Scientist: The target is nucleoside diphosphate kinase 1 from Magnoliopsida.

Target sequence: MEQTFIMIKPDGVQRGLIGDIISRFEKKGFYLKGMKFMNVERSFAQQHYADLSDKPFFPGLVEYIISGPVVAMVWEGKDVVLTGRRIIGATRPWEAAPGTIRGDYAVEVGR

Starting minibinder: ESELKKELRAELDEFVKDNPDDYEEAFIAKVIFLQFLEEVYPDFDPKSPEDIDKGVKIFKNILSLMSQ

In silico complex, binder last:
């Protein structure tokens, strides 16, 4: 059975979209296999940047991902990767179809 | 450095070659995914070759969602 990782970034959590996103996946018949409401640790994120020998530190990137809690999830089901993309919508909000997360709310929902 | 981290770094580096505009989102996903595996899946063994392969497969699926 196919599995995918879905994350709700801090702005999606702040807007109170956790329940709606979960509901959309459950209505498609997918099974929630794991979920964590979590804060990304600054030291953990910075260690990963420091381990990239050829990359500079990205302060804005770290500040964004630690700016608030995220919801990390694993969903299971047939074609969950493709269907999850359709639920979330296109990466650019103005190109996302109505009825998708990005099209309805213009928020960042990570994968 | 763990074998899982090495494998995910390799997958990210390959992804960036074809998808440079998605690098920041893919990196965020890697960091959050690694922390999620450490905290949520107590049965996940980062030293087990089988569990490493499972983690790599899931990460590839994450990257495929970004590449359209």
């Amino acid at each position: 059975m196919e599995q995918t990782f879905i994350m709700i970034k801090p702005d999606g959590v702040q807007r109170g979209l956790i329940g709606d996103i979960i509901s959309r996946f459950e209505k498609k018949g997918f099974y929630l296999k794991g979920m964590k409401f979590m804060n990304v640790e600054r030291s953990f994120a910075q260690q990963h940047y420091a381990d990239l020998s050829d990359k500079p530190f990205f302060p804005g990137l770290v500040e964004y991902i630690i700016s608030g809690p995220v919801v990390a999830m694993v969903w299971e089901g047939k074609d969950v990767v493709l269907t999850g993309r359709r639920i979330i919508g296109a990466t650019r909000p103005w190109e996302a179809a109505p009825g998708t997360i990005r099209g309805d709310y213009a928020v960042e929902v990570g994968r | 450095e763990s074998e899982l981290k090495k494998e995910l770094r390799a997958e990210l580096d390959e992804f960036v070659k074809d998808n440079p505009d998605d690098y920041e989102e893919a990196f965020i996903a890697k960091v959050i995914f690694l922390q999620f595996l450490e905290e949520v899946y107590p049965d996940f063994d980062p030293k087990s070759p089988e569990d490493i392969d499972k983690g790599v497969k899931i990460f590839k699926n994450i990257l495929s969602l970004m590449s359209q």

Colleague: All structures and outcomes here come from comparing computed models, not from measurements.

Scientist: The first candidate puts isoleucine in place of binder Leu65, which rests against target Arg85. How does it stack up against the starting design?

Colleague: Roughly level in predicted binding, so leucine stays. Isoleucine adds contacts with target Thr4 and Val81 and a backbone hydrogen bond to Arg85, without apparent benefit.

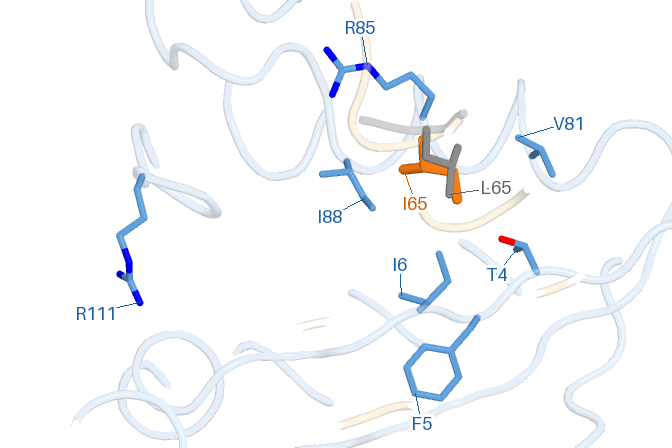
Isoleucine (orange) in place of binder Leu65 (gray), with target residues including Thr4, Val81 and Arg85 in blue. Only one of the repeated predictions is pictured each time, with dashes for its possible hydrogen bonds; the discussion ignores those that don't recur across predictions.

Scientist: Is glutamine in place of binder Met66, which has no consistent target contact, a favourable edit?

Colleague: It is predicted to be neutral and is not kept. Its new hydrogen bond to target Thr91 uses the binder's backbone rather than glutamine's side chain.

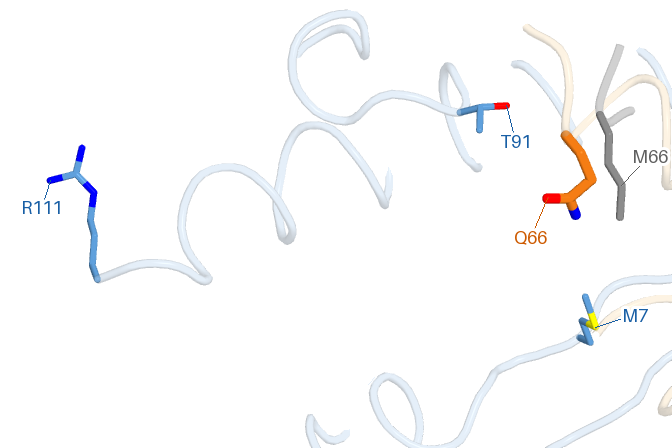
Glutamine in place of binder Met66, with target Met7, Thr91 and Arg111.

Scientist: Binder Tyr41, in a loop, touches target Val74. Does methionine in its place weaken or strengthen the grip?

Colleague: Neither, in the model, so tyrosine stays. Methionine makes no lasting target contact, suggesting that this one contributes little.

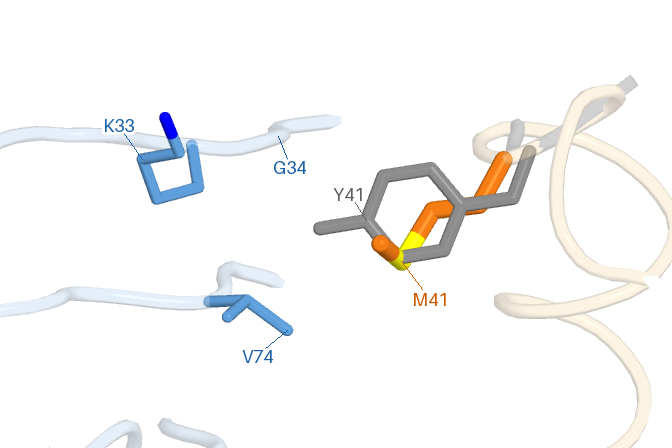
Methionine in place of binder Tyr41, with target Lys33, Gly34 and Val74.

Scientist: Tell me whether phenylalanine in place of binder Met66, still without a steady partner, leaves binding better or worse.

Colleague: Predicted binding is about equal, and methionine stays. The ring finds no steady partner either, so the extra bulk seems to offer nothing.

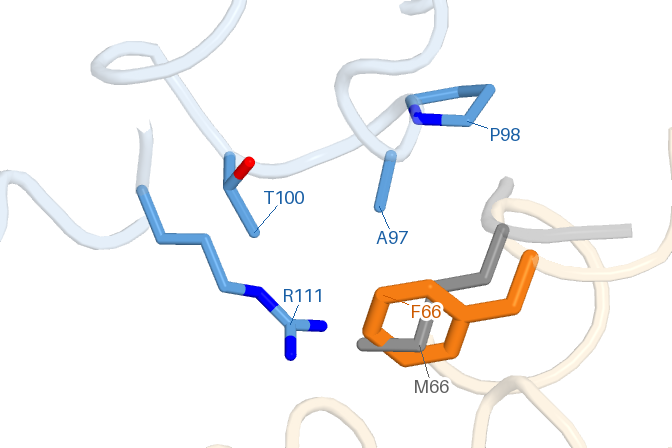
Phenylalanine in place of binder Met66, with target Ala97, Pro98, Thr100 and Arg111.

Scientist: Phe27, in the binder's second helix, lies against target His48, Tyr49, Leu52 and Leu61. Does asparagine in its place make a weaker binder?

Colleague: No, modelled binding is essentially unchanged, and Phe27 stays. Asparagine retains only target Tyr49 and Leu52, but new contacts from binder Val31, Ile32 and Glu39 may compensate.

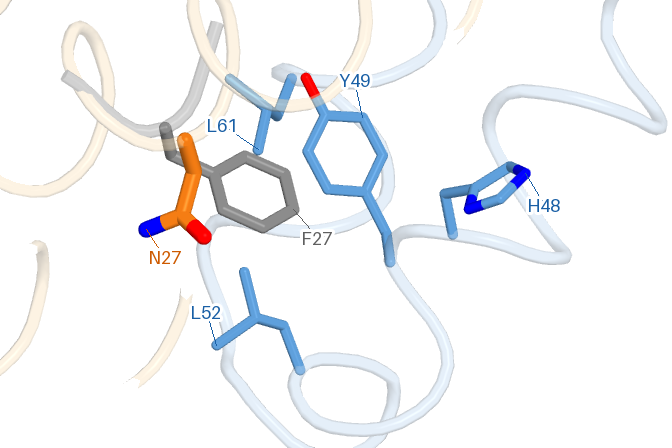
Asparagine in place of binder Phe27, with target His48, Tyr49, Leu52 and Leu61.

Scientist: Ser64, in the binder's third helix, hydrogen-bonds through its backbone to target Arg85. How does lysine in its place compare with the best design so far?

Colleague: It comes out ahead in the prediction and is carried forward. The backbone bond persists, while binder Glu25 gains a salt bridge to target Arg102, and binder Ile28 and Ile58 reach target Met7 and Thr4, respectively. Lysine itself adds no contact, so the benefit may be indirect.

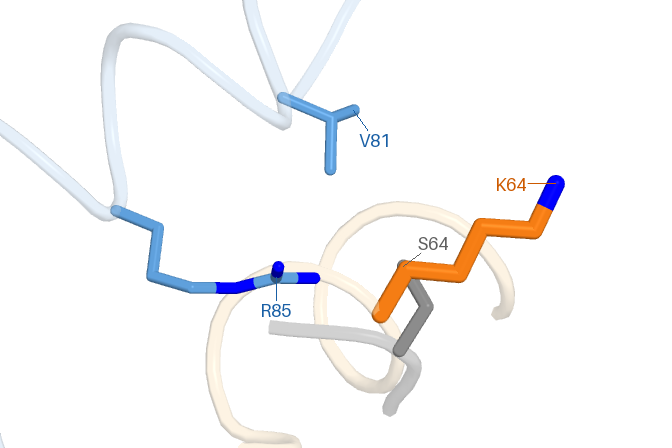
Lysine in place of binder Ser64, with target Val81 and Arg85.

Scientist: Binder Asn61 hydrogen-bonds to the backbone of target Gln3 and touches Thr4 and Val81. Is tryptophan in its place favourable?

Colleague: No, it is predicted to be strongly unfavourable, so Asn61 stays. The model cannot place this binder reliably, leaving its contacts unknown. Plausibly, the large ring cannot fit where the small amide bonds.

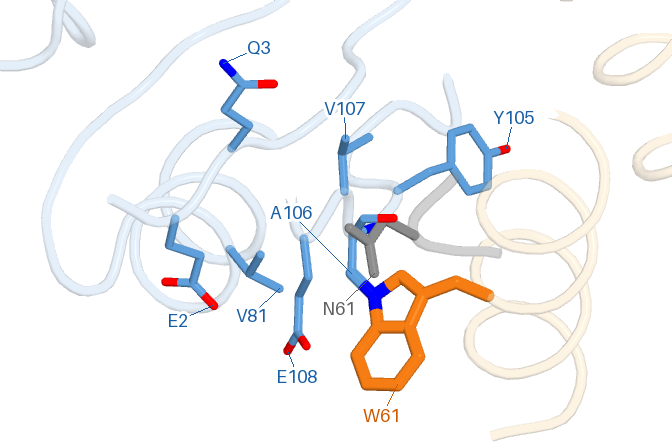
Tryptophan in place of binder Asn61, with target Glu2, Gln3, Val81 and Tyr105.

Scientist: Gln35, in the binder's second helix, touches target Met38 and Phe44 and hydrogen-bonds to the backbone of Asn39 and Glu41. What does glutamate in its place do to the grip?

Colleague: It weakens the predicted grip and is dropped. Its packing survives, but both hydrogen bonds vanish, probably because glutamate, though similar in shape, cannot donate a hydrogen bond as glutamine can.

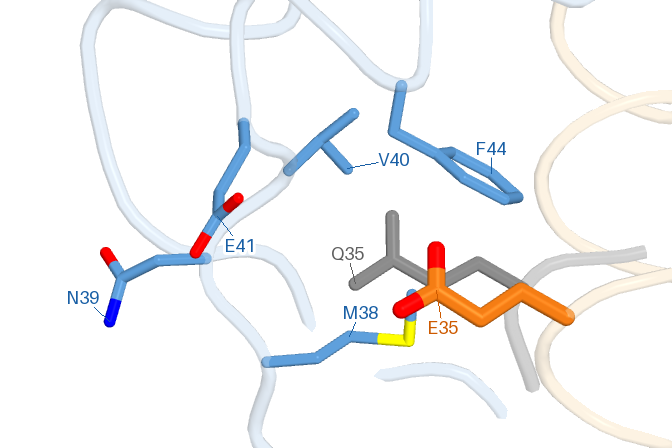
Glutamate in place of binder Gln35, with target Met38, Asn39, Glu41 and Phe44.

Scientist: Binder Phe27 now touches target His48, Leu52 and Leu61. Is binding better or worse with valine in its place?

Colleague: About equal in the model, so Phe27 remains. Valine keeps both target leucines and trades His48 for Tyr49. As with asparagine, the ring appears dispensable.

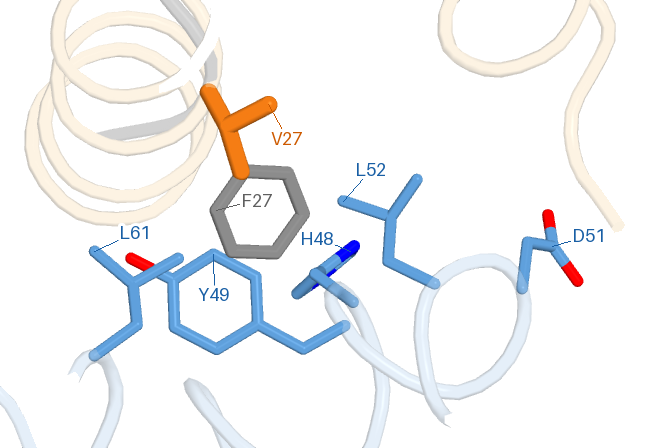
Valine in place of binder Phe27, with target His48, Tyr49, Leu52 and Leu61.

Scientist: Binder Phe36 spreads across the target's strands, touching Phe5, Gly34, Met35, Lys36, Met38, Ala72 and Val74. Does isoleucine in its place weaken binding?

Colleague: Yes, predicted binding is far weaker, and Phe36 stays. Isoleucine reaches only target Phe5, Met38 and Ala72. This broad patch seems to need the ring's reach as well as its hydrophobicity.

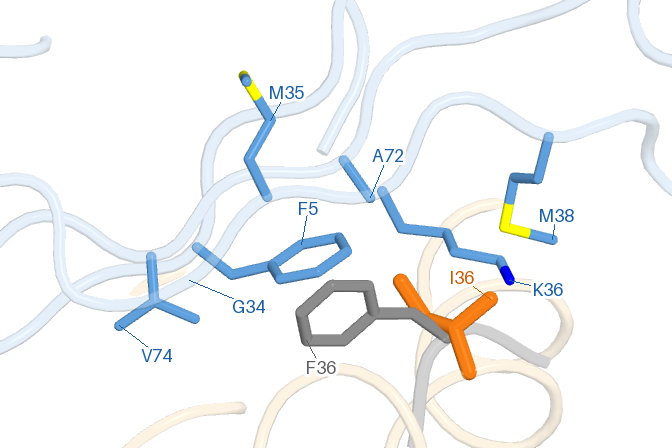
Isoleucine in place of binder Phe36, with target Phe5, Lys36, Met38, Ala72 and Val74.

Scientist: Binder Glu39 only grazes target Lys36 and Met38. Where does asparagine in its place stand against the best design so far?

Colleague: Roughly level by prediction, so it is not kept. Asparagine has no regular target contact, suggesting that glutamate's charge adds little here.

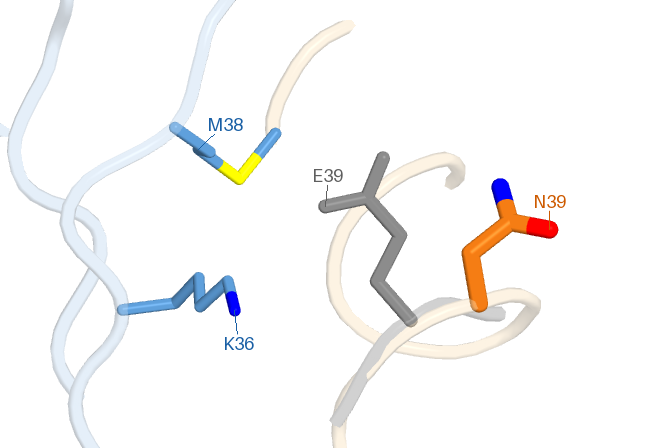
Asparagine in place of binder Glu39, with target Lys36 and Met38.

Scientist: Val40, ending the binder's second helix, leans on target Lys36. Is asparagine in its place favourable?

Colleague: Yes, the prediction is favourable, and it is carried forward. Asparagine just brushes target Gly34, Met35 and Lys36, while binder Lys5 gains a hydrogen bond to target Gln47 and binder Glu39 settles against target Lys36. A polar group may suit this spot, though its own contacts hardly explain the gain.

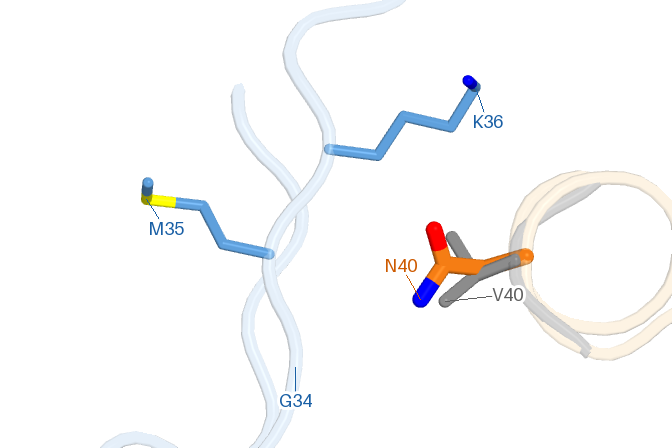
Asparagine in place of binder Val40, with target Gly34, Met35 and Lys36.

Scientist: Ile62, in the binder's third helix, contacts target Phe5. Does histidine in its place loosen or tighten the grip?

Colleague: It tightens the predicted grip greatly and is kept. Histidine still touches target Phe5, hydrogen-bonds to that residue's backbone, and bonds through its own backbone to target Thr4. Its polar ring probably satisfies a backbone group on this strand, which isoleucine's side chain cannot do.

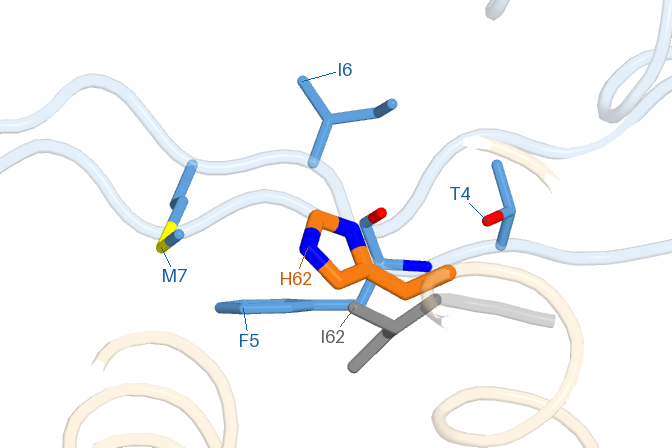
Histidine in place of binder Ile62, with target Thr4, Phe5, Ile6 and Met7.

Scientist: Binder Tyr23, early in the second helix, touches target Leu52 and Lys55. Tell me whether glutamate in its place binds better or worse.

Colleague: Neither, as modelled, so tyrosine stays. Glutamate forms a salt bridge with target Lys55 and touches Phe57, but contacts lost by binder Phe27 may offset that.

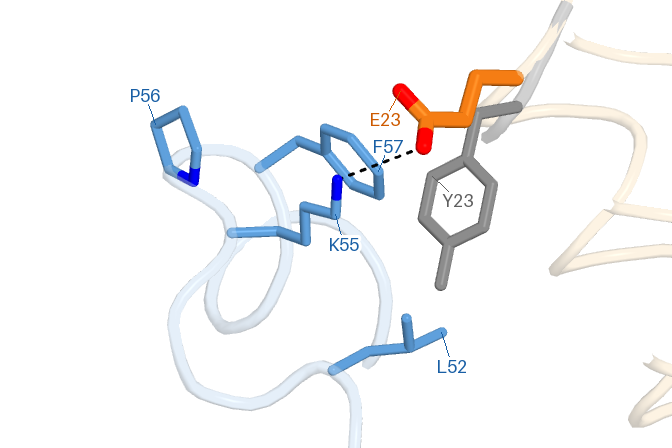
Glutamate in place of binder Tyr23, with target Leu52, Lys55 and Phe57.

Scientist: Binder Leu65 now meets target Ile6, Gly84 and Arg85. Does isoleucine in its place weaken this version of the binder?

Colleague: No, computed binding is again about the same, and leucine remains. Isoleucine touches target Thr4, Val81, Gly84, Arg85 and Ile88, so either hydrophobic shape seems adequate.

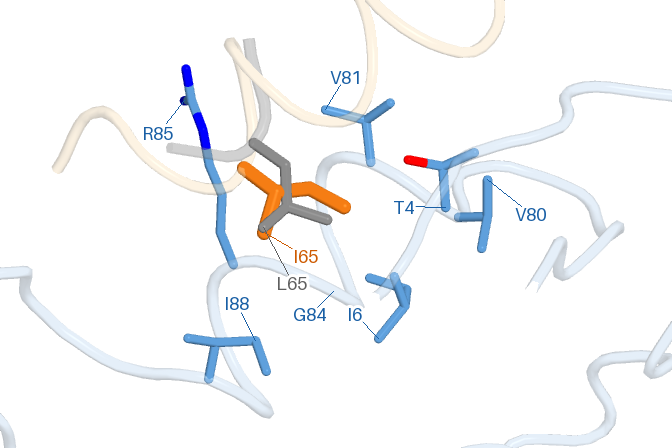
Isoleucine in place of binder Leu65, with target Thr4, Val81, Gly84, Arg85 and Ile88.

Scientist: Binder Ile32, midway along the second helix, sits against target Phe5, Met38 and Val70. How does phenylalanine in its place stack up?

Colleague: It falls behind the best design so far in predicted binding and is dropped. The ring gains target Met7, Val40 and Ile65 but loses Phe5. Binder Phe27, Ile28 and Ala29 also lose contacts, suggesting that its bulk displaces its neighbours.

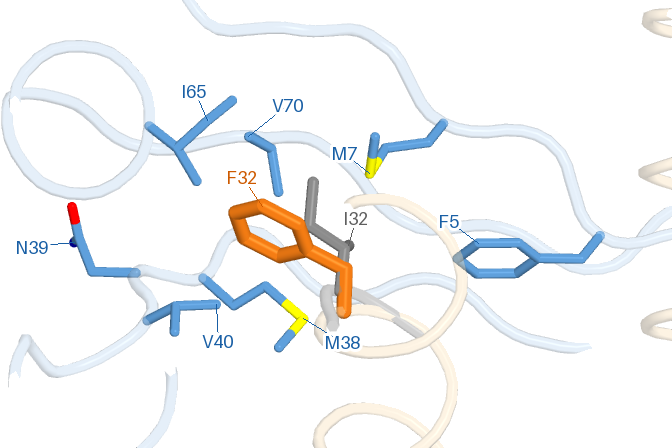
Phenylalanine in place of binder Ile32, with target Phe5, Met7, Met38, Ile65 and Val70.

Scientist: Is glutamine in place of binder Ser67, whose backbone hydrogen-bonds to target Arg85, favourable?

Colleague: Neutral in the prediction, so serine stays. The same bond remains, and it presumably depends little on the side chain.

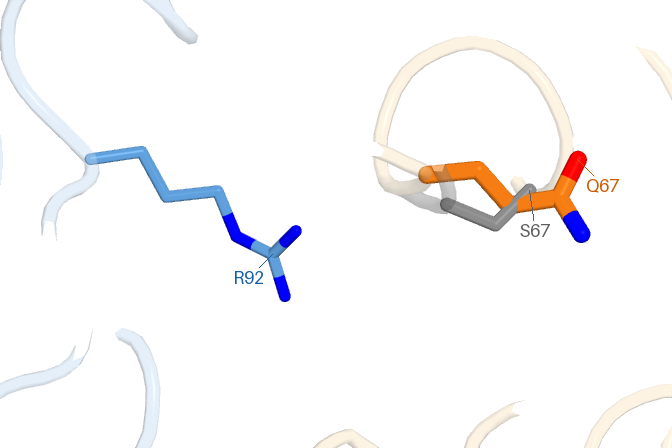
Glutamine in place of binder Ser67, with target Arg92.

Scientist: Binder Lys47 sits in a loop without stable target contact. Does asparagine in its place weaken or strengthen the grip?

Colleague: It strengthens the modelled grip and is carried forward. Asparagine has no stable contact either. Binder Leu65 gains a backbone hydrogen bond to target Arg85 while some packing is lost elsewhere, so the contacts give no clear explanation.

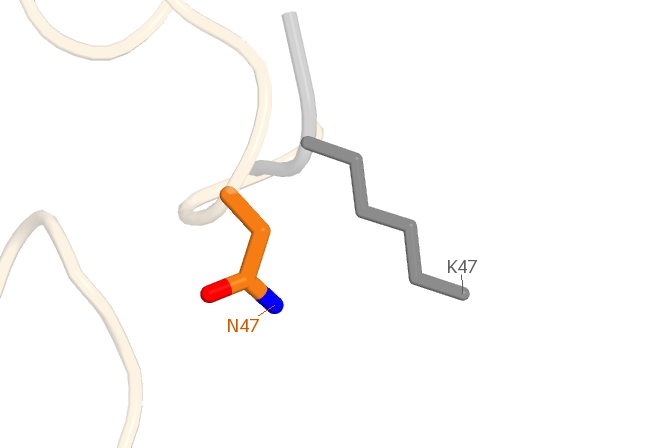
Asparagine in place of binder Lys47, with no target residue near enough to draw.

Scientist: Binder Asn40 now rests against target Lys36. Does putting valine back in its place make a weaker binder?

Colleague: Yes, weaker by prediction, so asparagine stays. Valine also touches target Lys36, which leaves the cause unclear, but both directions of this swap favour the polar residue.

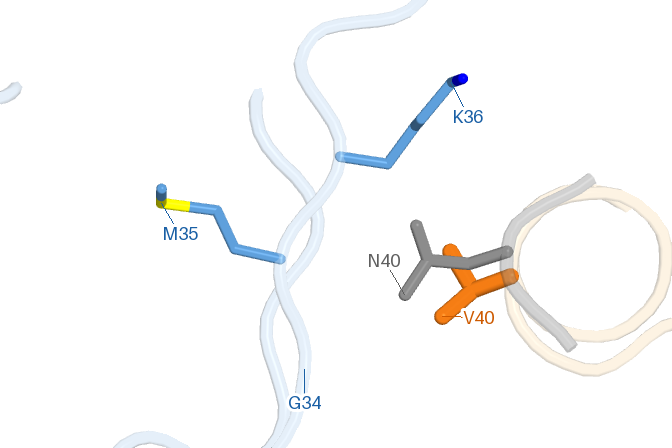
Valine in place of binder Asn40, with target Gly34, Met35 and Lys36.

Scientist: Which candidate is best overall?

Colleague: The binder carrying Asn40, Asn47, His62 and Lys64. It is predicted to bind far better than the start, with a confidently modelled interface.

Its sequence: ESELKKELRAELDEFVKDNPDDYEEAFIAKVIFLQFLEENYPDFDPNSPEDIDKGVKIFKNHLKLMSQ

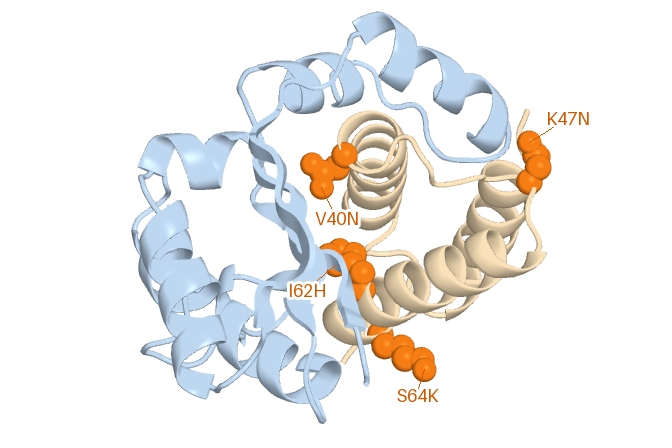
The final complex, with the target pale blue, the binder pale orange and side chains that differ from the start as orange spheres.

Scientist: What does this target want from a binder?

Colleague: The predictions favour well-fitted hydrophobic side chains on the binder's second helix: a broad aromatic ring at 36 over target Met38, Ala72 and Val74, and a compact branched residue at 32 beside target Phe5 and Val70. They also favour polar side chains that hydrogen-bond to the target's backbone: binder Gln35 to target Asn39 and Glu41, and, from the third helix, binder Asn61 and His62 to target Gln3 and Phe5. Binder Asn40, Asn47 and Lys64 are preferred for less certain reasons.

Binder positions 23, 27, 39, 41, 65, 66 and 67 tolerate the edits tried, and extra contacts alone do not ensure better predicted binding. The models argue against isoleucine at 36, bulky rings at 32 or 61, a negative charge at 35, and valine at 40.